Mutating a nanobody against a putative transcriptional regulator from Pseudomonadota

The target, a putative transcriptional regulator: MINYQNLKNFDAAEYLETKEDVLLFLNEAFSSRDTDHIVSAVESVLRSKPVRAMQGSGGNLKNVEQTFGEDRKPTLQTLICIAEALNSQLGLFPTDCTGAIS

The starting binder, a nanobody (VHH): QVQLQESGGGLVQPGGSLRLSCAASGFTSPVLPSNWVRQAPGEGREWVSSIVGARASTYYADSVKGRFTIARDNVKNTLYLLMDSLKSDDTAVYYCARPTFDSSRGGEWTLSWGQGTQVTVSS

Modelled complex:
């Protein structure tokens, strides 16, 4: 049952159940071209169940906080570590030849 | 400002069909749950259906299972509810409730609600 009645404290991380969810969520944020959206998505992913499991003792992301920058924000190194832990890589993909798709 | 707009409601006879649509302006995510909720006159809101996750897992209230189908079109940023075998008990205002991202307030996800569309099932 999805809790649609809790409007004040919606946390996207609670709904990221699988690695596949995490990858789709991150890639959607990257395509938004909005820095606040991207930072928020990475922070949500770090709180999500599958990624938190990787931060435990012996996990692929146990030291991920060491990659954070000023103000404890994720950095490019944080993203690289997350991608590697998900058996994935960062990439650039062409957009429509006429520029941004609205 | 992200806005949700439902459409497709109307008057229909028992056994009839309708397709509801909910278009979003702004950023949504198919990974996060998108919901249909209804409210009959004099009653509280009743959860109807949700679609969530990369694999598009669907969930239905027992009262609509087998008759209603939730779907999404990520390209058009639109949520649908296909309603078949409508009964008088299905008469209600139908709302979509979808997580939306609002970058104007420093970036946060909130659960946004549309204005609703009336479905009336009457013989």
């Amino acid at each position: 049952m999805i809790n649609y009645q809790n409007l004040k404290n919606f946390d996207a991380a609670e709904y990221l159940e699988t690695k596949e969810d995490v990858l789709l969520f991150l890639n959607e944020a990257f395509s938004s071209r909005d820095t606040d959206h991207i930072v928020s998505a990475v922070e949500s992913v770090l709180r999500s169940k599958p990624v938190r499991a990787m931060q435990g003792s012996g996990g692929n992301l146990k030291n991920v906080e060491q990659t954070f920058g000023e103000d404890r924000k994720p950095t490019l190194q944080t993203l690289i570590c997350i991608a590697e832990a998900l058996n994935s890589q960062l990439g650039l993909f062409p957009t429509d030849c006429t520029g941004a798709i609205s | 400002q992200v806005q949700l707009q439902e459409s497709g409601g109307g008057l229909v006879q028992p056994g009839g069909s309708l397709r509801l649509s909910c278009a979003a302006s702004g950023f949504t995510s198919p990974v996060l749950p998108s919901n249909w909720v209804r409210q009959a006159p004099g009653e509280g809101r009743e959860w109807v259906s949700s679609i969530v996750g990369a694999r598009a897992s669907t969930y239905y209230a027992d009262s609509v299972k087998g008759r209603f189908t939730i779907a999404r079109d990520n390209v058009k940023n639109t949520l649908y509810l296909l309603m078949d075998s409508l009964k008088s008990d299905d008469t209600a205002v139908y709302y979509c409730a979808r997580p939306t991202f609002d970058s104007s307030r420093g970036g946060e996800w909130t659960l946004s609600w549309g204005q609703g569309t009336q479905v009336t099932v009457s013989s």

The site was largely helical. It included the target's hydrophobic Tyr4, Leu7, Phe10, Ala12, Tyr15, Leu24 and Phe25, its acidic Glu17, Glu20, Asp21 and Glu28, and a polar stretch around His37. The nanobody met it with its CDR loops and part of its framework. Residues are numbered sequentially along each chain, not by an antibody scheme.

All structures and binding outcomes here were computed, and none was measured in an experiment. Each variant was made by mutating the best binder so far, called the template.

Variant 1. P99E/L111D put acids into CDR3, where Pro99 had rested on the target's Phe10 and Leu111 on its Tyr4 and Leu7. The variant scored about level with the starting design, which remained the template. Glu99 still met target Phe10 and Asp111 kept target Leu7 but not Tyr4, so the retained contacts may have sufficed in this setting.

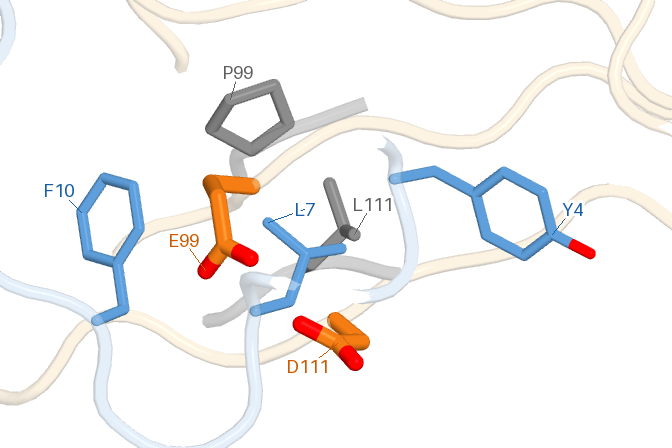
P99E/L111D beside target Tyr4, Leu7 and Phe10, with old side chains in gray, new ones in orange and target residues in blue. In every panel, a dashed line is a polar contact in that particular model; a bond that most other predictions lack is treated as absent in the text.

Variant 2. S29N lengthened a CDR1 serine that had hydrogen-bonded to target Glu28. The result was a better predicted binder and became the template. Asn29 lay against target Phe25 and Glu28 and hydrogen-bonded to the Phe25 backbone, while binder Phe27 picked up target Asp34. The amide's longer reach probably let it combine packing with a polar bond.

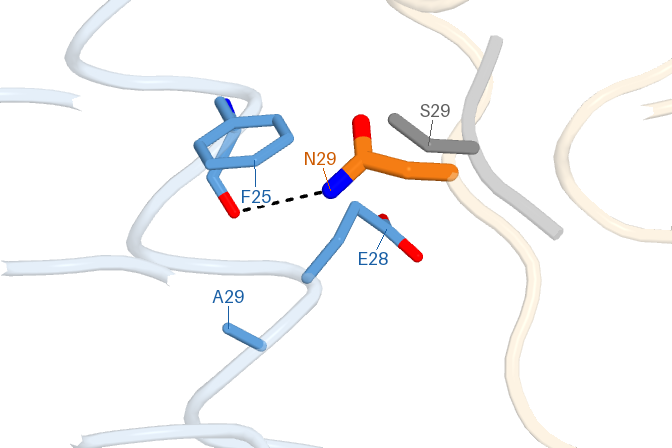
S29N with target Phe25, Glu28 and Ala29.

Variant 3. P99A removed the CDR3 proline ring that sat against target Phe10. Predicted binding was essentially unchanged, and the template was kept. Alanine touched the same phenylalanine, suggesting that this contact did not need the ring.

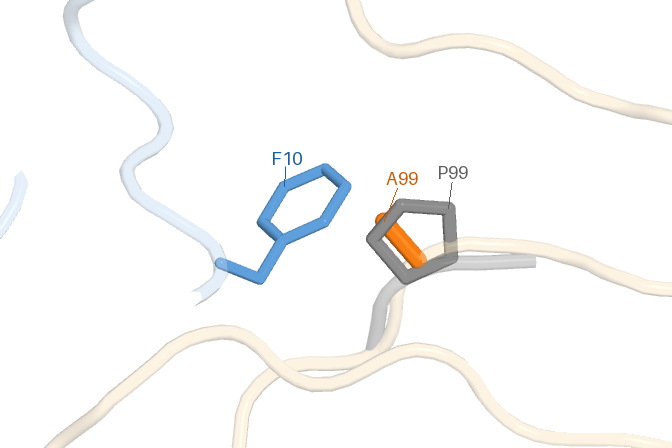
P99A next to target Phe10.

Variant 4. L32V/F101Y shortened a CDR1 leucine lodged among target Phe10, Ala12, Tyr15 and Phe25, and added a hydroxyl to a CDR3 ring lying on target Asp36, His37 and Ser40. The pair scored far below the template. Tyr101 kept its neighbors and hydrogen-bonded to the backbone of target Asp36, but Val32 reached only target Phe10, and binder Phe27 lost its contacts. An underfilled hydrophobic patch was a plausible cause, although neither mutation was tested alone.

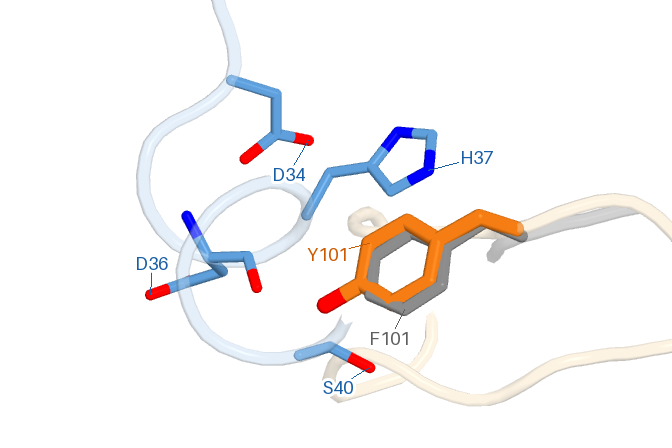
F101Y with target Asp34, Asp36, His37 and Ser40.

Variant 5. F27E/L32F changed CDR1, where Phe27 had touched target Ser32, Asp34 and His37, and Leu32 had occupied the patch around target Phe10 and Phe25. This was a far poorer predicted binder. It could not be placed reliably on the target, so no new contacts explained the result. Glutamate may have been unwelcome near the target's acids, or phenylalanine too bulky for the leucine's space.

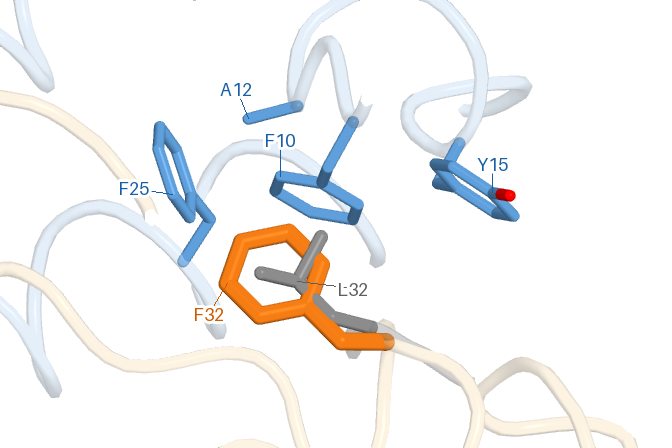
L32F with target Phe10, Ala12, Tyr15 and Phe25.

Variant 6. L32K/L111Y exchanged the leucine in that same patch for lysine, and the leucine on target Tyr4 and Leu7 for tyrosine. The variant fell far below the template. The binder shifted, with Lys32 holding target Phe10 and forming a salt bridge to target Glu28, and Tyr111 touching only target Leu7. Binder Phe27 again lost its contacts. The salt bridge apparently could not make up for the lost packing, though either mutation could have contributed.

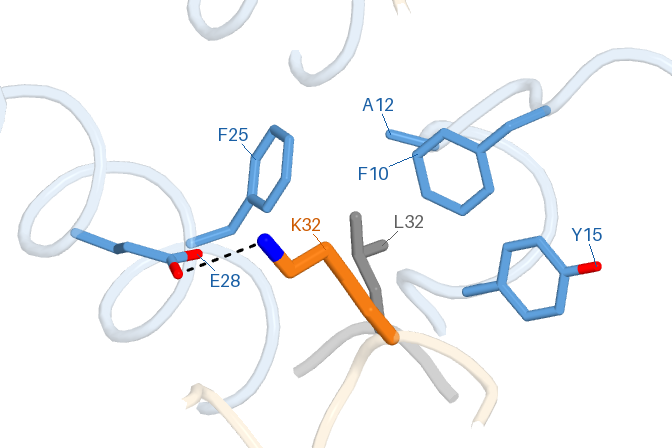
L32K among target Phe10, Ala12, Tyr15, Phe25 and Glu28.

Variant 7. N29S/R55S replaced the asparagine against target Phe25 and Glu28, along with a CDR2 arginine salt-bridged to target Glu20. It scored below the template. Ser29 regained its hydrogen bond to target Glu28 but gave up Phe25, and Ser55 found no lasting partner. Undoing an earlier gain probably explained at least part of the drop, leaving the salt bridge's share uncertain.

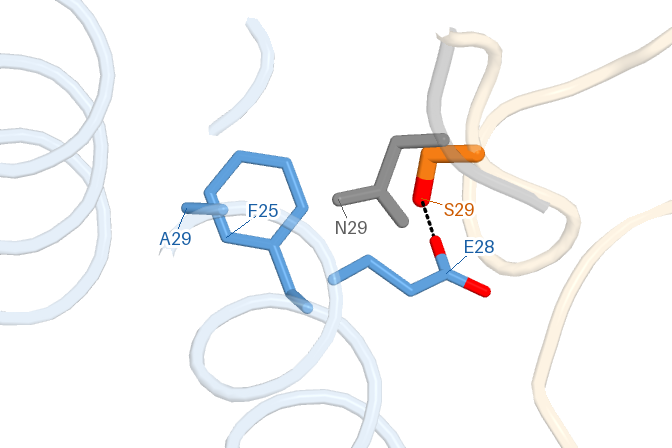
N29S with target Phe25, Glu28 and Ala29.

Variant 8. P99A/W109F altered the CDR3 proline on target Phe10 and a tryptophan against target Phe10, Phe25 and His37. The combination scored above the template, and both mutations were carried forward. Ala99 only grazed target Phe10, while Phe109 kept target Phe25 and His37 and added Ala12, Ser40 and Ala41. Binder Asn29 moved its hydrogen bond to target His37. Because P99A alone had made little difference to the same template, the gain likely came from W109F, whose smaller ring seemed to fit more closely between the helices.

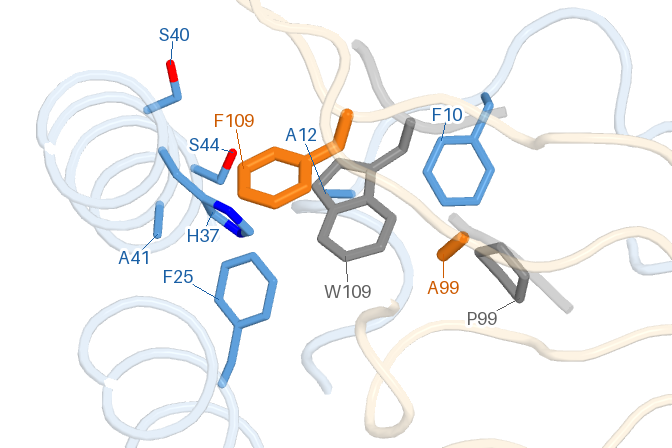
P99A/W109F with target Phe10, Ala12, Phe25, His37, Ser40 and Ala41.

Variant 9. P30Y/P33M/R55Y replaced the CDR1 prolines, Pro30 on target Glu28 and Pro33 on target Phe10 and Tyr15, plus the arginine paired with target Glu20. A poorer predicted binder resulted. Tyr30 hydrogen-bonded to target Asp21, Met33 met target Leu7 and Tyr15, and Tyr55 hydrogen-bonded to target Glu20. However, the binder moved, and its Phe27 left target Ser31, Ser32 and His37. The prolines may have held CDR1 in a useful shape, though the lost salt bridge could also have mattered.

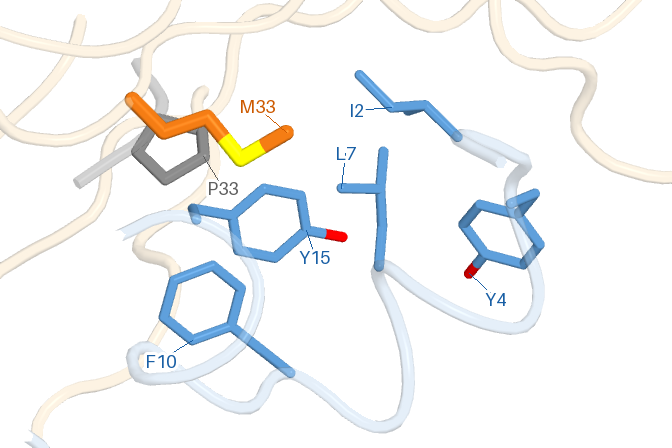
P33M near target Ile2, Tyr4, Leu7, Phe10 and Tyr15.

Variant 10. F27G/P33V/G107L removed the ring lying on target Glu28, Ser31, Ser32 and His37, replaced the proline on target Phe10 and Tyr15, and enlarged a CDR3 glycine that brushed target Ser40. The variant scored far below the template. No dependable binding arrangement emerged, so the cause remained open. Lost aromatic packing and altered loop shape were both plausible, since glycine and proline strongly affect backbone flexibility.

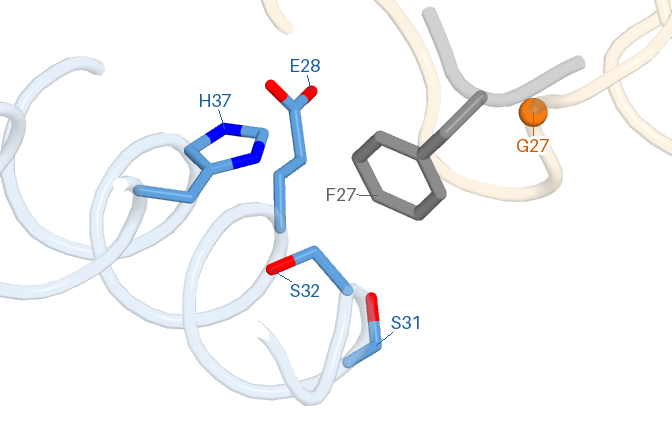
F27G, with the variant overlaid on the template's pose, beside target Glu28, Ser31, Ser32 and His37.

Variant 11. V31I/F101T enlarged a CDR1 valine against target Asp21, Leu24, Phe25 and Glu28, and took away the ring on target Asp36, His37 and Ser40. Together they made a far poorer predicted binder. Ile31 retained only target Leu24 and Phe25, losing a backbone hydrogen bond to Glu28, and Thr101 reached only target His37. Threonine was probably too small to cover that surface, but a poor isoleucine fit could not be excluded.

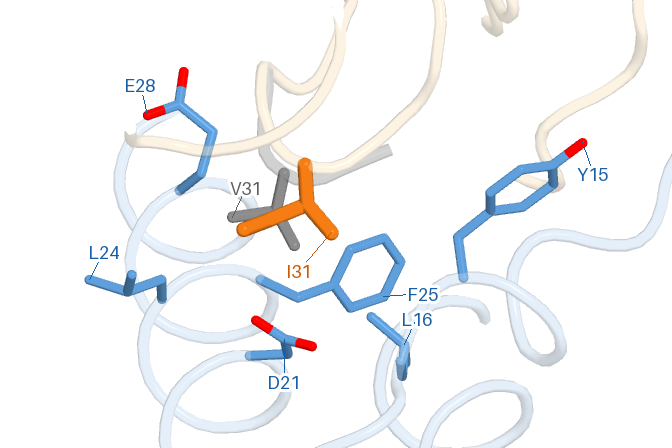
V31I with target Asp21, Leu24, Phe25 and Glu28.

Variant 12. T28I/N29S/V52R changed a CDR1 threonine with no stable target contact, the asparagine bonded to target His37, and a CDR2 valine that scarcely reached target Tyr15. This variant was a better predicted binder and took over as the template. Ile28 stayed unengaged, and Ser29 hydrogen-bonded to target Glu28. Arg52 stretched along the target's Ile2, Tyr15 and Glu17, hydrogen-bonding to its Tyr15 backbone and forming salt bridges with its Glu17 and Asp21. A long cation suited this acidic edge and was the likeliest source of the gain, although V52R was never tested alone.

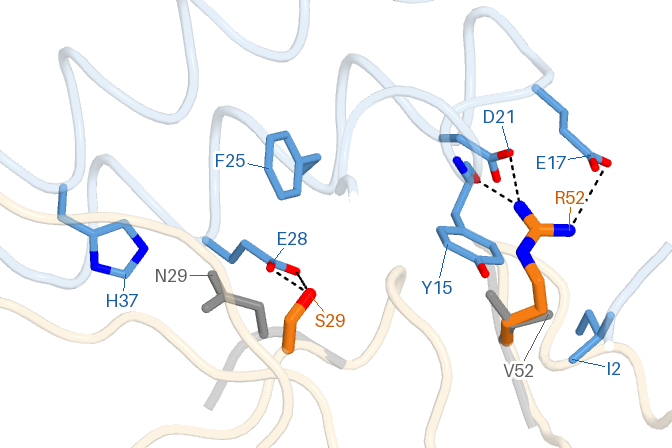
N29S/V52R with target Ile2, Tyr15, Glu17, Asp21, Glu28 and His37.

Variant 13. L111D made an acid of the CDR3 leucine, which now rested on target Leu7 and Phe10. It scored far below the template. Asp111 kept the same neighbors, while binder Arg45 and Trp47 lost or exchanged contacts near the target's N terminus. Holding a charge against nonpolar side chains was probably costly. Yet the same mutation had been tolerated alongside P99E in variant 1, so the cost seemed to depend on the surrounding sequence.

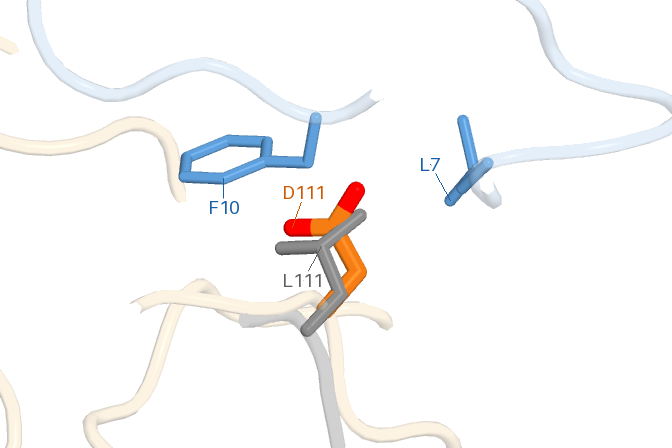
L111D against target Leu7 and Phe10.

Variant 14. A54I/R55S/F109Y changed Ala54, which touched target Glu20 and bonded through its backbone to target Asp21; Arg55, paired with target Glu20; and Phe109, seated by target Phe25 and His37. The variant was a poorer predicted binder. Tyr109 preserved the ring's packing and added a hydrogen bond to target His37. Ile54 gained target Leu24 but lost the backbone bond, and Ser55 made no persistent contact. The polar losses in CDR2 offered the simplest explanation, without clearing the tyrosine.

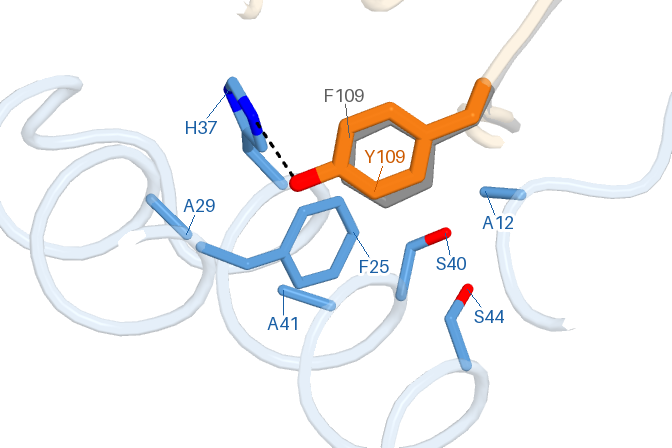
F109Y among target Ala12, Phe25, His37, Ser40 and Ala41.

Variant 15. G106K added a positive side chain at a CDR3 glycine that skimmed target Asp36 and Ser40. The variant scored about the same as the template and was not adopted. Lys106 only brushed target Ser40 and formed no salt bridge, so it probably pointed mostly into solvent.

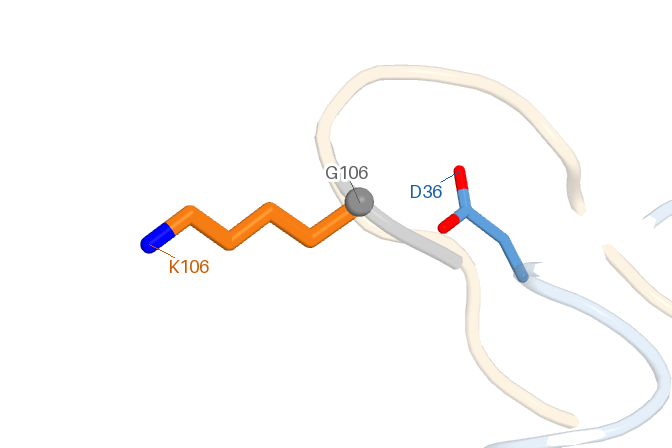
G106K near target Asp36.

Variant 16. L32N/T110Y replaced the leucine on target Phe10, Ala12 and Phe25, and a CDR3 threonine in marginal contact with target Phe10. Predicted binding was far poorer than the template's. Asn32 lost target Phe25, and Tyr110 remained as peripheral as the threonine. A polar amide in the hydrophobic patch was the more likely problem, in keeping with the other variants that had replaced binder Leu32.

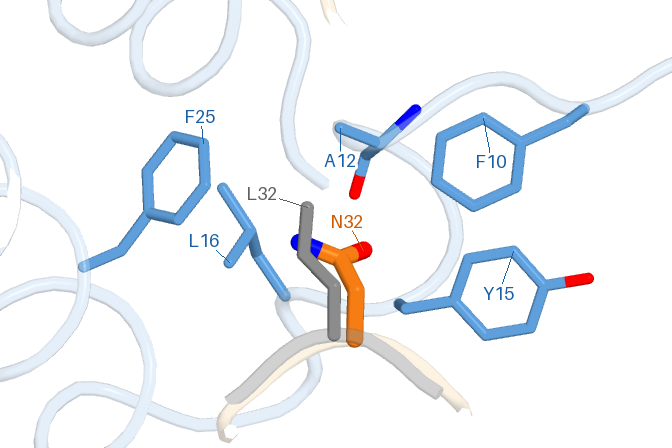
L32N with target Phe10, Ala12, Tyr15, Leu16 and Phe25.

Variant 17. S103N/L111W enlarged a CDR3 serine just within reach of target Asp34 and the leucine on target Leu7 and Phe10. The pair scored far below the template. Asn103 hydrogen-bonded to target Asp34, and Trp111 kept the leucine's partners. Elsewhere, binder Val31 lost target Phe25 and binder Asn35 lost target Leu7, while other contacts formed. The bulky indole may have disturbed the fit, but the contacts did not clearly account for so large a drop.

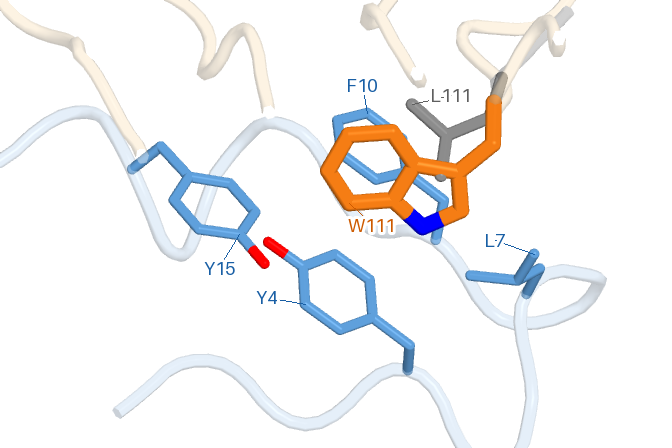
L111W with target Tyr4, Leu7, Phe10 and Tyr15.

The best design was variant 12, which carried T28I/V52R/P99A/W109F relative to the start, position 29 having returned to serine. It was a far better predicted binder than the starting nanobody, and its interface was modelled with confidence.

Its sequence: QVQLQESGGGLVQPGGSLRLSCAASGFISPVLPSNWVRQAPGEGREWVSSIRGARASTYYADSVKGRFTIARDNVKNTLYLLMDSLKSDDTAVYYCARATFDSSRGGEFTLSWGQGTQVTVSS

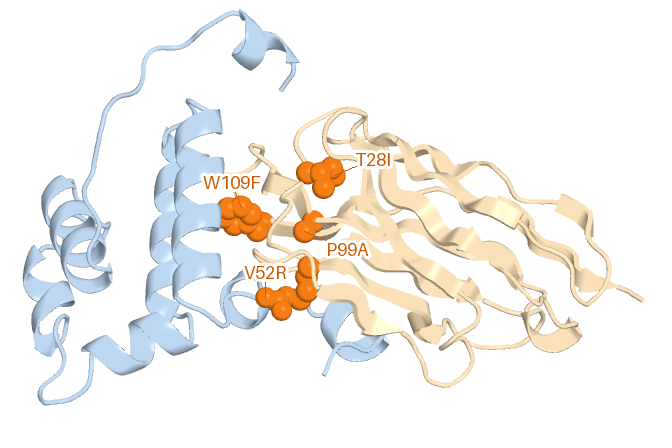
The whole final complex, with the target in pale blue, the binder in pale orange and side chains that differ from the start as orange spheres.

Overall, the predictions favored closely fitted nonpolar side chains at the center of the interface. Binder Leu32 covered target Phe10, Ala12 and Phe25, binder Leu111 covered target Leu7 and Phe10, and phenylalanine appeared to suit binder position 109 better than tryptophan. The binder's Phe27 and Phe101 both lay against target His37, while its Pro30, Val31 and Pro33 completed the CDR1 surface. At the acidic edge, the favored design had arginines at binder positions 52 and 55, facing target Glu17, Asp21 and Glu20. Binder position 29 took a small hydrogen-bonding residue, and positions 99 and 106 tolerated the changes tried.

The predictions disfavored every variant that replaced binder Phe27, Leu32, Pro33, Arg55 or Phe101, although those mutations always came with others. They also argued against charge or aromatic bulk at binder position 111, apart from the early tolerated aspartate. New polar bonds did not rescue variants that lost central packing. The designs that scored best kept that packing and reached the surrounding acids with long, positive side chains.